Reading a nanobody interface on a cyclic nucleotide-binding domain

The target is a bacterial cyclic nucleotide-binding domain-containing protein, possibly just one domain of a longer chain. The site is a short piece of strand and the loop that follows it, a stretch that offers exposed backbone, acidic side chains and some hydrophobic surface. The binder is a nanobody (VHH) of 114 residues. All structures and binding outcomes here come from computation, and none is measured.

Target sequence: MPLFDKLTKKELRRIADIIYDRTYSAGEYIFEKSQPGAAMFIIKTGTVKIVAPDTRGNEVILATLGEDTFFGELALLDDSPRSASARAEIKTEALAFFRSDLIKLLDEEPDIASNIFKALAYIIGQRLKATNEQLYGKEG

Starting nanobody: QVQLVETGGGLVQPGGSLRLSCTASGFNFSNHWMTWYRQAPGKQRELVAVINPKGKPTNYTDSVRGRFTISRDNTKNMVYLQMNSLKPEDTAVYYCNVGSSGSWGQGTQVTVSS

Computed backbone of the complex, before any changes:
Amino acid sequence: MPLFDKLTKKELRRIADIIYDRTYSAGEYIFEKSQPGAAMFIIKTGTVKIVAPDTRGNEVILATLGEDTFFGELALLDDSPRSASARAEIKTEALAFFRSDLIKLLDEEPDIASNIFKALAYIIGQRLKATNEQLYGKEG
Amino acid sequence: QVQLVETGGGLVQPGGSLRLSCTASGFNFSNHWMTWYRQAPGKQRELVAVINPKGKPTNYTDSVRGRFTISRDNTKNMVYLQMNSLKPEDTAVYYCNVGSSGSWGQGTQVTVSS
């Protein structure tokens, strides 16, 4: 799990107490655009597509995510509306990690929570870098 | 084509109850989150309640929490809103919707007046 790779065994045990297992059927939406964000997800098994409508209302696939990847992470920062929808393409098992539990962890174990935010900043930065590289390859 | 038909609205006294129904078609209903919205005259449409594909309510606007219950029946492609302890400020046209779809039904009017 790339988000937690920098954590000690003690820190991982603490976080495990606030992680929830979720199972999604093929085609089931994990969340939909414009809904308030509450949780980040990590894919254990399966495949998730991140989708949004274009200006004409047609579906655009923004990303296809496999095992050990994460999505919905901006919900850990605030409750702003989801910018896209997440749909399970096949039966998918995921871990859910809620902002309210992270805020409580920040109060109780600030060093662990700090390492989580540091890892989030890194992975968000890596996604921004990947998005910029993709834009260089697109016309228009 | 997404079609949403709301029923069950009416005139009711404060403290009364109503049950709204929404029949949905044109999409795979059981895969989607469903939402009730309402719009009072001169106001923007606001979210009331949200239910996930498996039938767990996940959100209620604060003014209805504890009084309204969202539910669904995936075998009938229906979503419901049970409204108890109604107040005049609940007066609005109520709409159901799928995810963030741009397709809206006619809605059903709820009027709470003594």

Residues are numbered sequentially along each chain, not by an antibody scheme. The site spans target residues T23 to P36, and every mutation is in the binder.

In the starting model, the binder's CDR1 lies along the target loop. Binder N31 rests against target G27 and E28, hydrogen bonds to the G27 backbone, and pairs its own backbone with that of target Y29. Binder H32 touches target Y29 and hydrogen bonds to E32. Binder W33 lies against target Y29, I30, E32 and Q35, hydrogen bonding to the Y29 backbone and, through its own backbone, to E32. In CDR2, P53 touches target E28, while K54 forms a salt bridge with E28 and a hydrogen bond to the target's T23 backbone.

Each mutant is built on the best design so far, called the reference, and compared with it. The starting nanobody is the first reference.

Does the G99E/S100G mutant enhance binding to the target? No, it greatly reduces predicted binding. In the reference, these CDR3 residues only graze the target, G99 at E32 and S100 at E32, K33 and S34. The mutant cannot be placed reliably, so its contacts are unknown. A glutamate at 99 might crowd and repel target E32, and a glycine at 100 might loosen the loop, but their effects cannot be separated. Neither is kept.

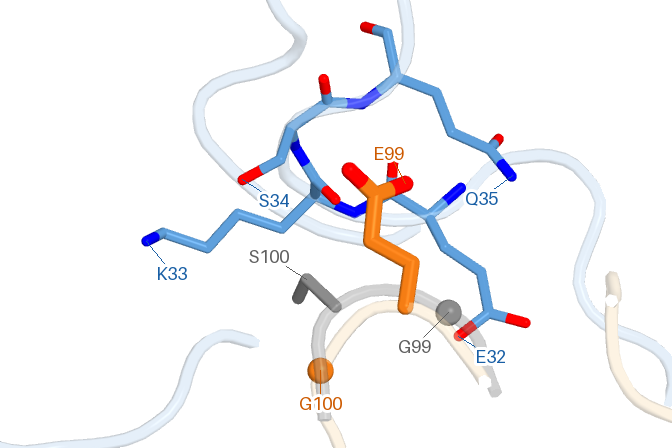
G99E/S100G laid onto the reference pose near target E32, K33, S34 and Q35, with old side chains in gray, new ones in orange and target residues in blue. The close-ups each come from a single predicted structure, whose polar contacts are dashed; only those that persist from model to model count as bonds in the text.

How does N31Y affect the bound state? The modelled bound state is destabilised. Tyrosine at this CDR1 position keeps the backbone pairing with target Y29 and still touches G27, but it loses asparagine's hydrogen bond to the G27 backbone and its contact with E28. A large, rigid ring may fit poorly where the two backbones run so close together. The reference keeps N31.

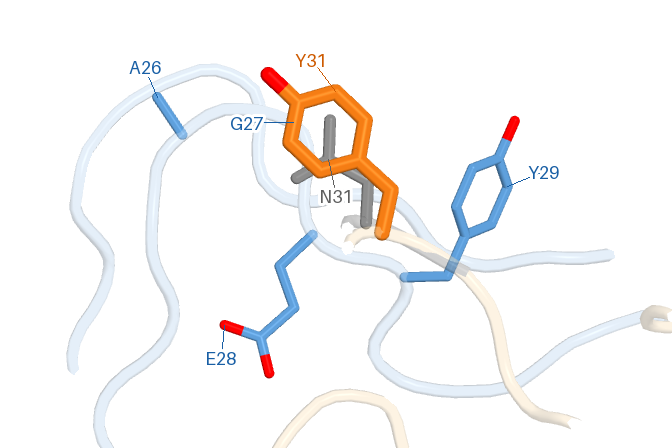
N31Y beside target A26, G27, E28 and Y29.

Would the H32N/S100F mutant lose grip on the target? Yes, its predicted grip loosens sharply. No dependable complex emerges. Asparagine is shorter than histidine and may fail to reproduce its contacts with target Y29 and E32, while phenylalanine puts a bulky ring into CDR3 beside the polar target residues E32, K33 and S34. Either could be responsible, and both are dropped.

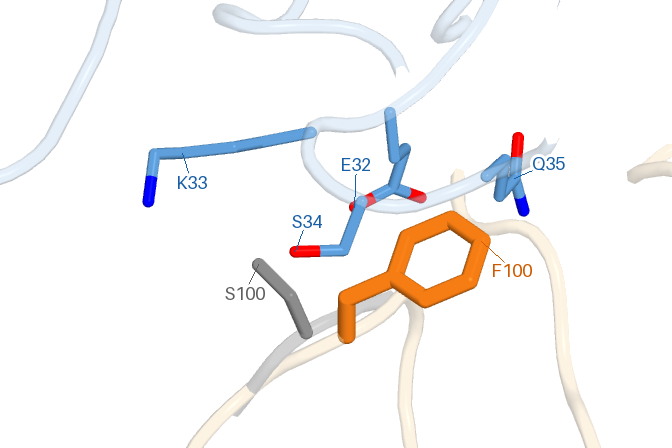
S100F laid onto the reference pose, with target E32, K33, S34 and Q35.

How does the N31F/G102N mutant bind compared with the reference? It is predicted to bind far more weakly. Phenylalanine cannot make the side-chain hydrogen bond that N31 gives to target G27, and binder G102, in CDR3, has no regular contact to lose. The mutant's position on the target is uncertain. Trouble with another aromatic ring at 31 would agree with N31Y, although G102N may contribute by altering the loop. The reference is unchanged.

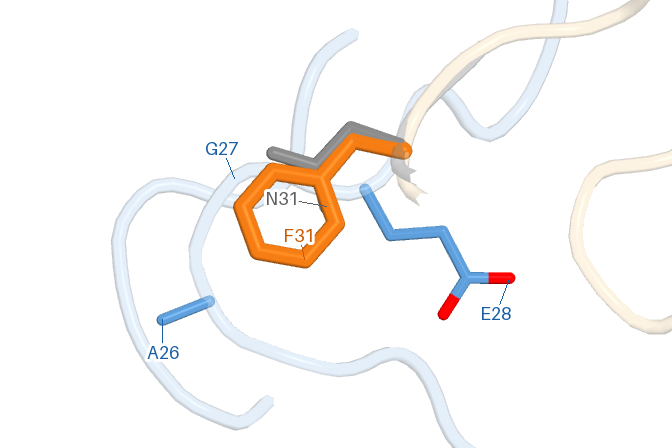
N31F laid onto the reference pose, with target A26, G27 and E28.

Does H32R enhance binding? Yes, it enhances predicted binding. Arginine keeps histidine's contacts with target Y29 and E32, and the hydrogen bond to E32 becomes a salt bridge. Histidine is mostly uncharged at neutral pH, whereas arginine carries a full positive charge on a long, flexible arm. That probably suits a spot where an aromatic ring and a carboxylate sit together. The H32R mutant becomes the reference.

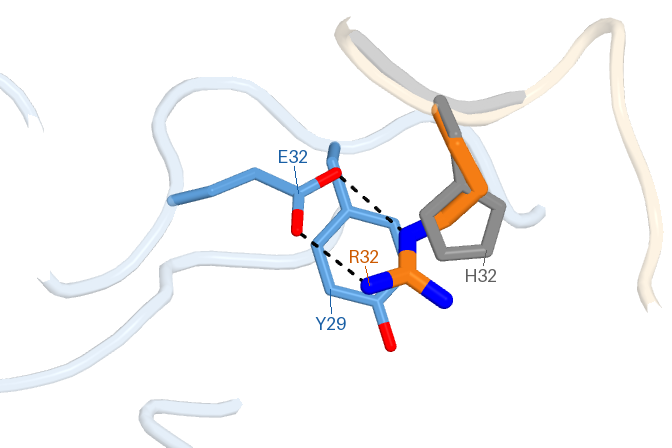
H32R with target Y29 and E32.

What does N31L/G102S do to the bound state? The predicted bound state is stabilised. Leucine gives up the hydrogen bond to target G27 but, unlike tyrosine, stays against both G27 and E28, and the backbone pairing with Y29 survives. The side-chain hydrogen bond therefore seems dispensable. Binder S102, like the glycine before it, makes no lasting contact with the target, though it could affect the shape of CDR3. The gain belongs to the pair, and both mutations join R32 in the new reference.

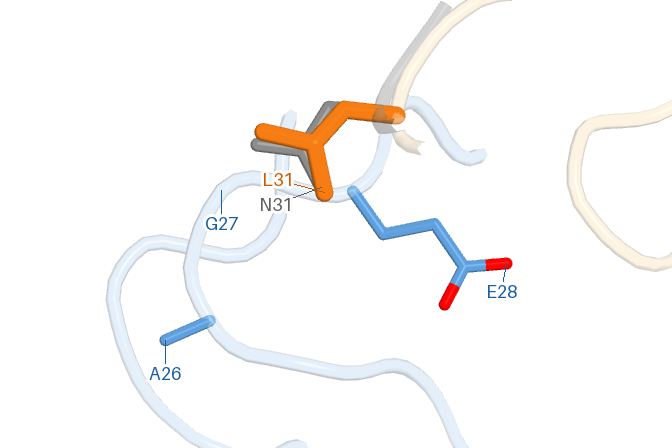
N31L beside target A26, G27 and E28.

Would V50T loosen the binder's grip? No, the predicted grip stays about the same. Valine at this CDR2 position only brushes target Q35. Threonine is similar in shape, and its hydroxyl forms a hydrogen bond to Q35, but binder W33 loses its contact with that same residue. The gain and the loss may cancel, which is a reason to check the neighbours whenever a new bond appears. The reference keeps V50.

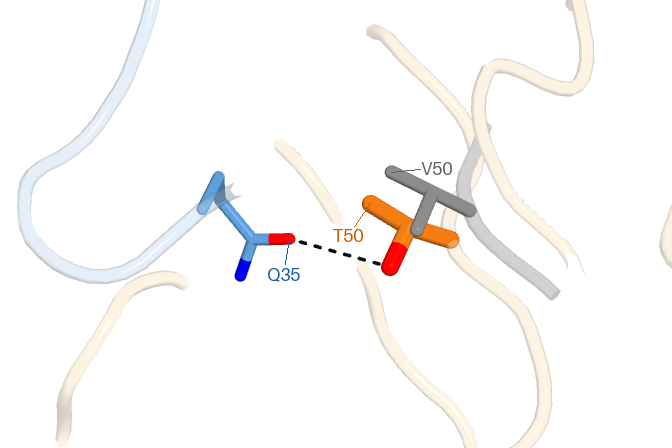
V50T with target Q35.

How does K56T/S101P bind relative to the reference? It binds more weakly in the prediction. Neither position, 56 in CDR2 or 101 in CDR3, holds a steady contact with the target before or after mutation. The visible change lies elsewhere, as binder R32 no longer lies snugly against target E32. Proline might reshape CDR3, or the loss of a positive charge might matter near an acidic site, but the contacts do not settle the cause. Neither mutation is carried forward.

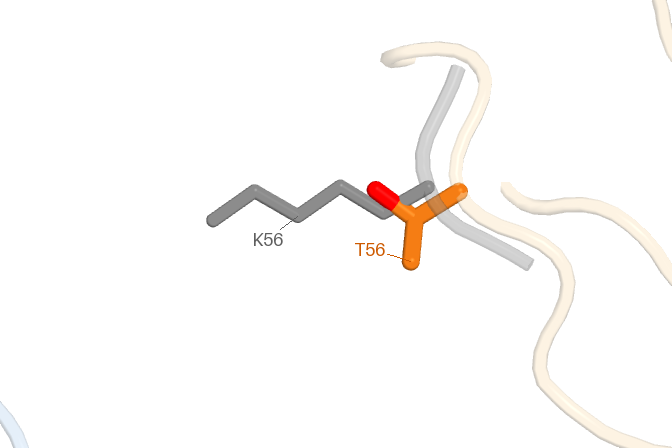
K56T, with no target residue near enough to be drawn.

Does R32H enhance binding now that L31 and S102 are present? No, it reduces predicted binding by a wide margin. Histidine still touches target Y29 and E32, but the salt bridge reverts to a hydrogen bond. Position 32 has now been changed alone in both directions, on different backgrounds, and arginine is favored each time. This supports the inference that pairing a charge with target E32 matters. R32 stays.

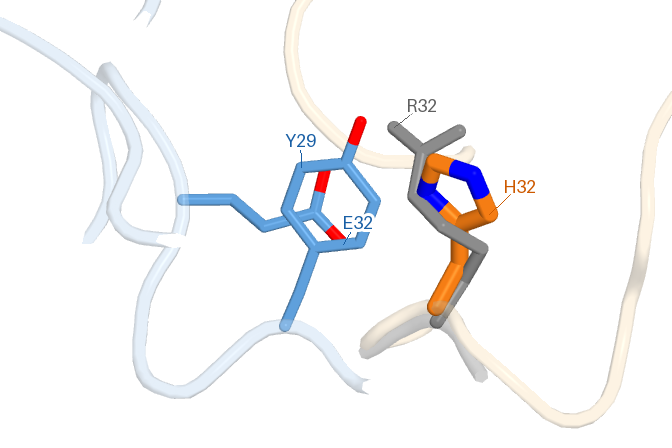
R32H with target Y29 and E32.

How would you characterise the effect of W33G on the bound state? The computed bound state is severely destabilised. In the current reference, binder W33 spreads over target Y29, I30, F31, E32 and Q35, and hydrogen bonds to the Y29 backbone and to E32. Glycine removes the whole side chain and makes CDR1 more flexible, and the mutant finds no convincing place on the target. As this is a single mutation, it points to tryptophan as an anchor of the interface. W33 is retained.

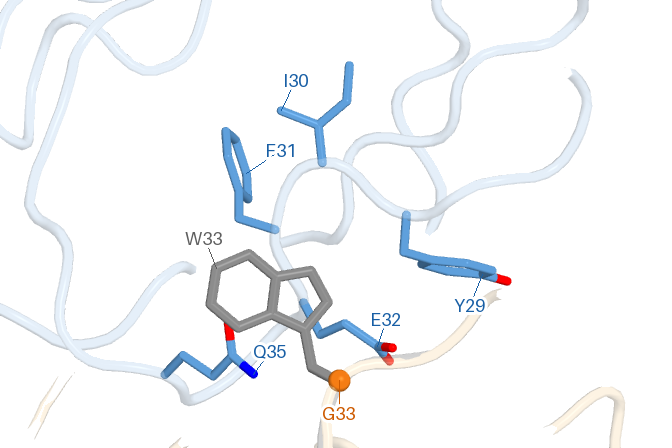
W33G laid onto the reference pose, with target Y29, I30, F31, E32 and Q35.

If S100E were made, would the binder lose grip? Yes, its modelled grip would loosen greatly. Binder S100 now rests against target K33, so a glutamate might seem well placed for a salt bridge. Yet the mutant yields no trustworthy complex. Target E32 is also close, and repulsion or the extra bulk may outweigh any attraction to the lysine. The reference keeps serine.

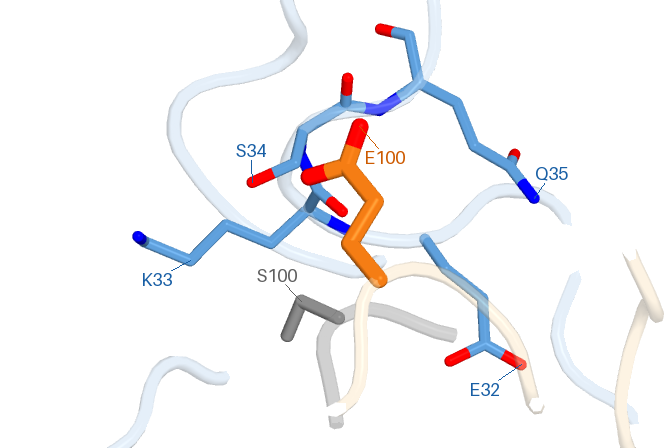
S100E laid onto the reference pose, with target E32, K33, S34 and Q35.

How does L31P/G99D compare with the reference? It is expected to bind much more weakly. Binder L31 touches target G27 and E28 and pairs its backbone with Y29. Proline restricts the backbone and has no amide hydrogen, so it could disturb that pairing. Aspartate at 99, meanwhile, brings a negative charge close to target E32. With no reliable pose to inspect, either explanation remains possible, and both mutations are discarded.

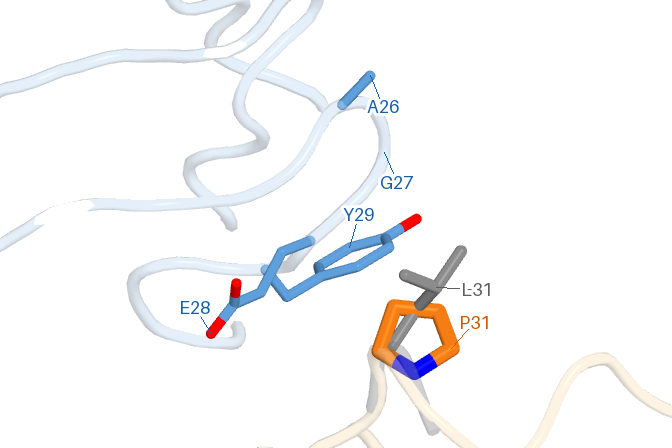
L31P laid onto the reference pose, with target A26, G27, E28 and Y29.

Does R32Y/W33K enhance binding? No, predicted binding falls steeply. The mutant still has an aromatic residue and a positive one in CDR1, but in reverse order, and it cannot be placed with any confidence. Tyrosine cannot form the salt bridge with target E32, and lysine lacks the broad ring that covers the target loop from Y29 to Q35. Each kind of chemistry seems to need its own position, although the damage cannot be divided between the two. The reference stands.

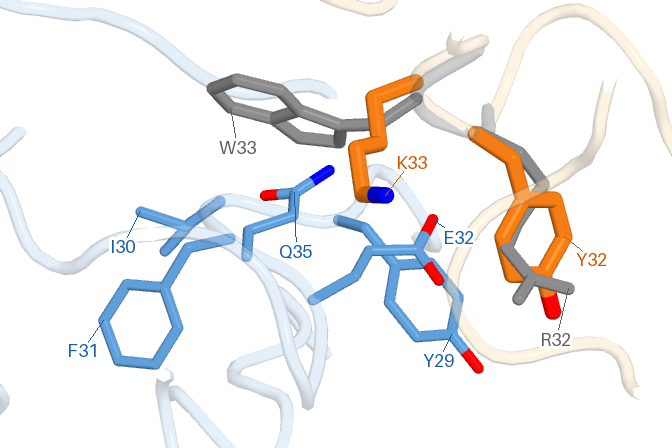
R32Y/W33K laid onto the reference pose, with target Y29, I30, F31, E32 and Q35.

What is the impact of L31T on the bound state? The predicted bound state is essentially unaltered. Threonine, like leucine, sits against target G27 and E28 and preserves the backbone pairing with Y29. Since a small polar residue does about as well as a hydrophobic one, fit probably matters more here than hydrophobicity. With no clear gain, L31 remains.

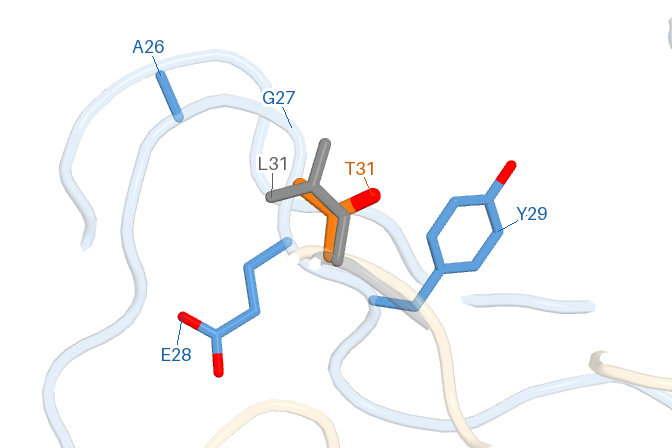
L31T beside target A26, G27, E28 and Y29.

Would G99T cost the binder some grip? Yes, its predicted grip loosens. Glycine only skims target E32, whereas threonine presses against it and hydrogen bonds to both E32 and Q35. These added contacts do not explain the decline. Perhaps CDR3 needs glycine's backbone freedom, or a side chain here crowds target E32, on which binder R32 and W33 also rely. Either idea would fit the earlier mutants carrying G99E and G99D. G99 is kept.

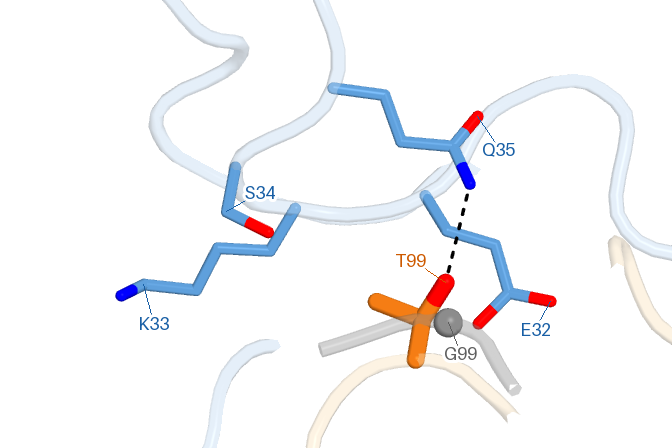
G99T with target E32, K33, S34 and Q35.

How does R32I bind compared with the reference? It is predicted to bind far more weakly. Isoleucine is short, branched and nonpolar, so it can offer target E32 neither arginine's salt bridge nor histidine's hydrogen bond. No credible pose is found, which suggests that hydrophobic contact with target Y29 is not enough at this position. R32 is retained.

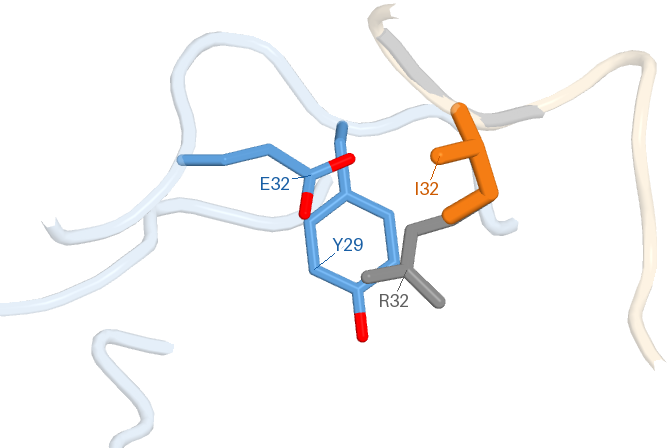
R32I laid onto the reference pose, with target Y29 and E32.

The best design overall carries N31L/H32R/G102S. It is predicted to bind far better than the starting nanobody, although confidence in its modelled interface is only moderate.

Final nanobody: QVQLVETGGGLVQPGGSLRLSCTASGFNFSLRWMTWYRQAPGKQRELVAVINPKGKPTNYTDSVRGRFTISRDNTKNMVYLQMNSLKPEDTAVYYCNVGSSSSWGQGTQVTVSS

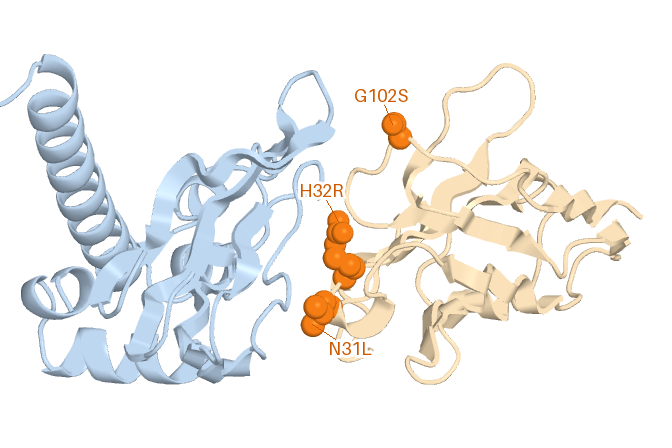
The whole final complex, with the target in pale blue, the binder in pale orange and the side chains that differ from the start as orange spheres.

For this target, the predictions favor an interface carried by binder positions 31 to 33 in CDR1. Position 31 suits a modest side chain, such as leucine or threonine, that lies against target G27 and E28 while its backbone pairs with Y29. Position 32 favors arginine, which touches target Y29 and forms a salt bridge with E32. Position 33 favors tryptophan, with its broad coverage of the loop and its hydrogen bond to the Y29 backbone. Around this core, binder P53 and K54 meet target E28, K54 also reaches the T23 backbone, and framework L47 rests against target P36, though none of these binder positions is tested by mutation.

In CDR3, the predictions favor staying small, with glycine at 99 and serine at 100 beside target K33. They argue against aromatic rings at 31, removing the charge at 32 or the ring at 33, and placing acidic residues near target E32. Proline at 31 or 101 is also suspect, though each appears only alongside another mutation. Extra hydrogen bonds at the edge of the site, from threonine at 50 or 99, bring no predicted benefit.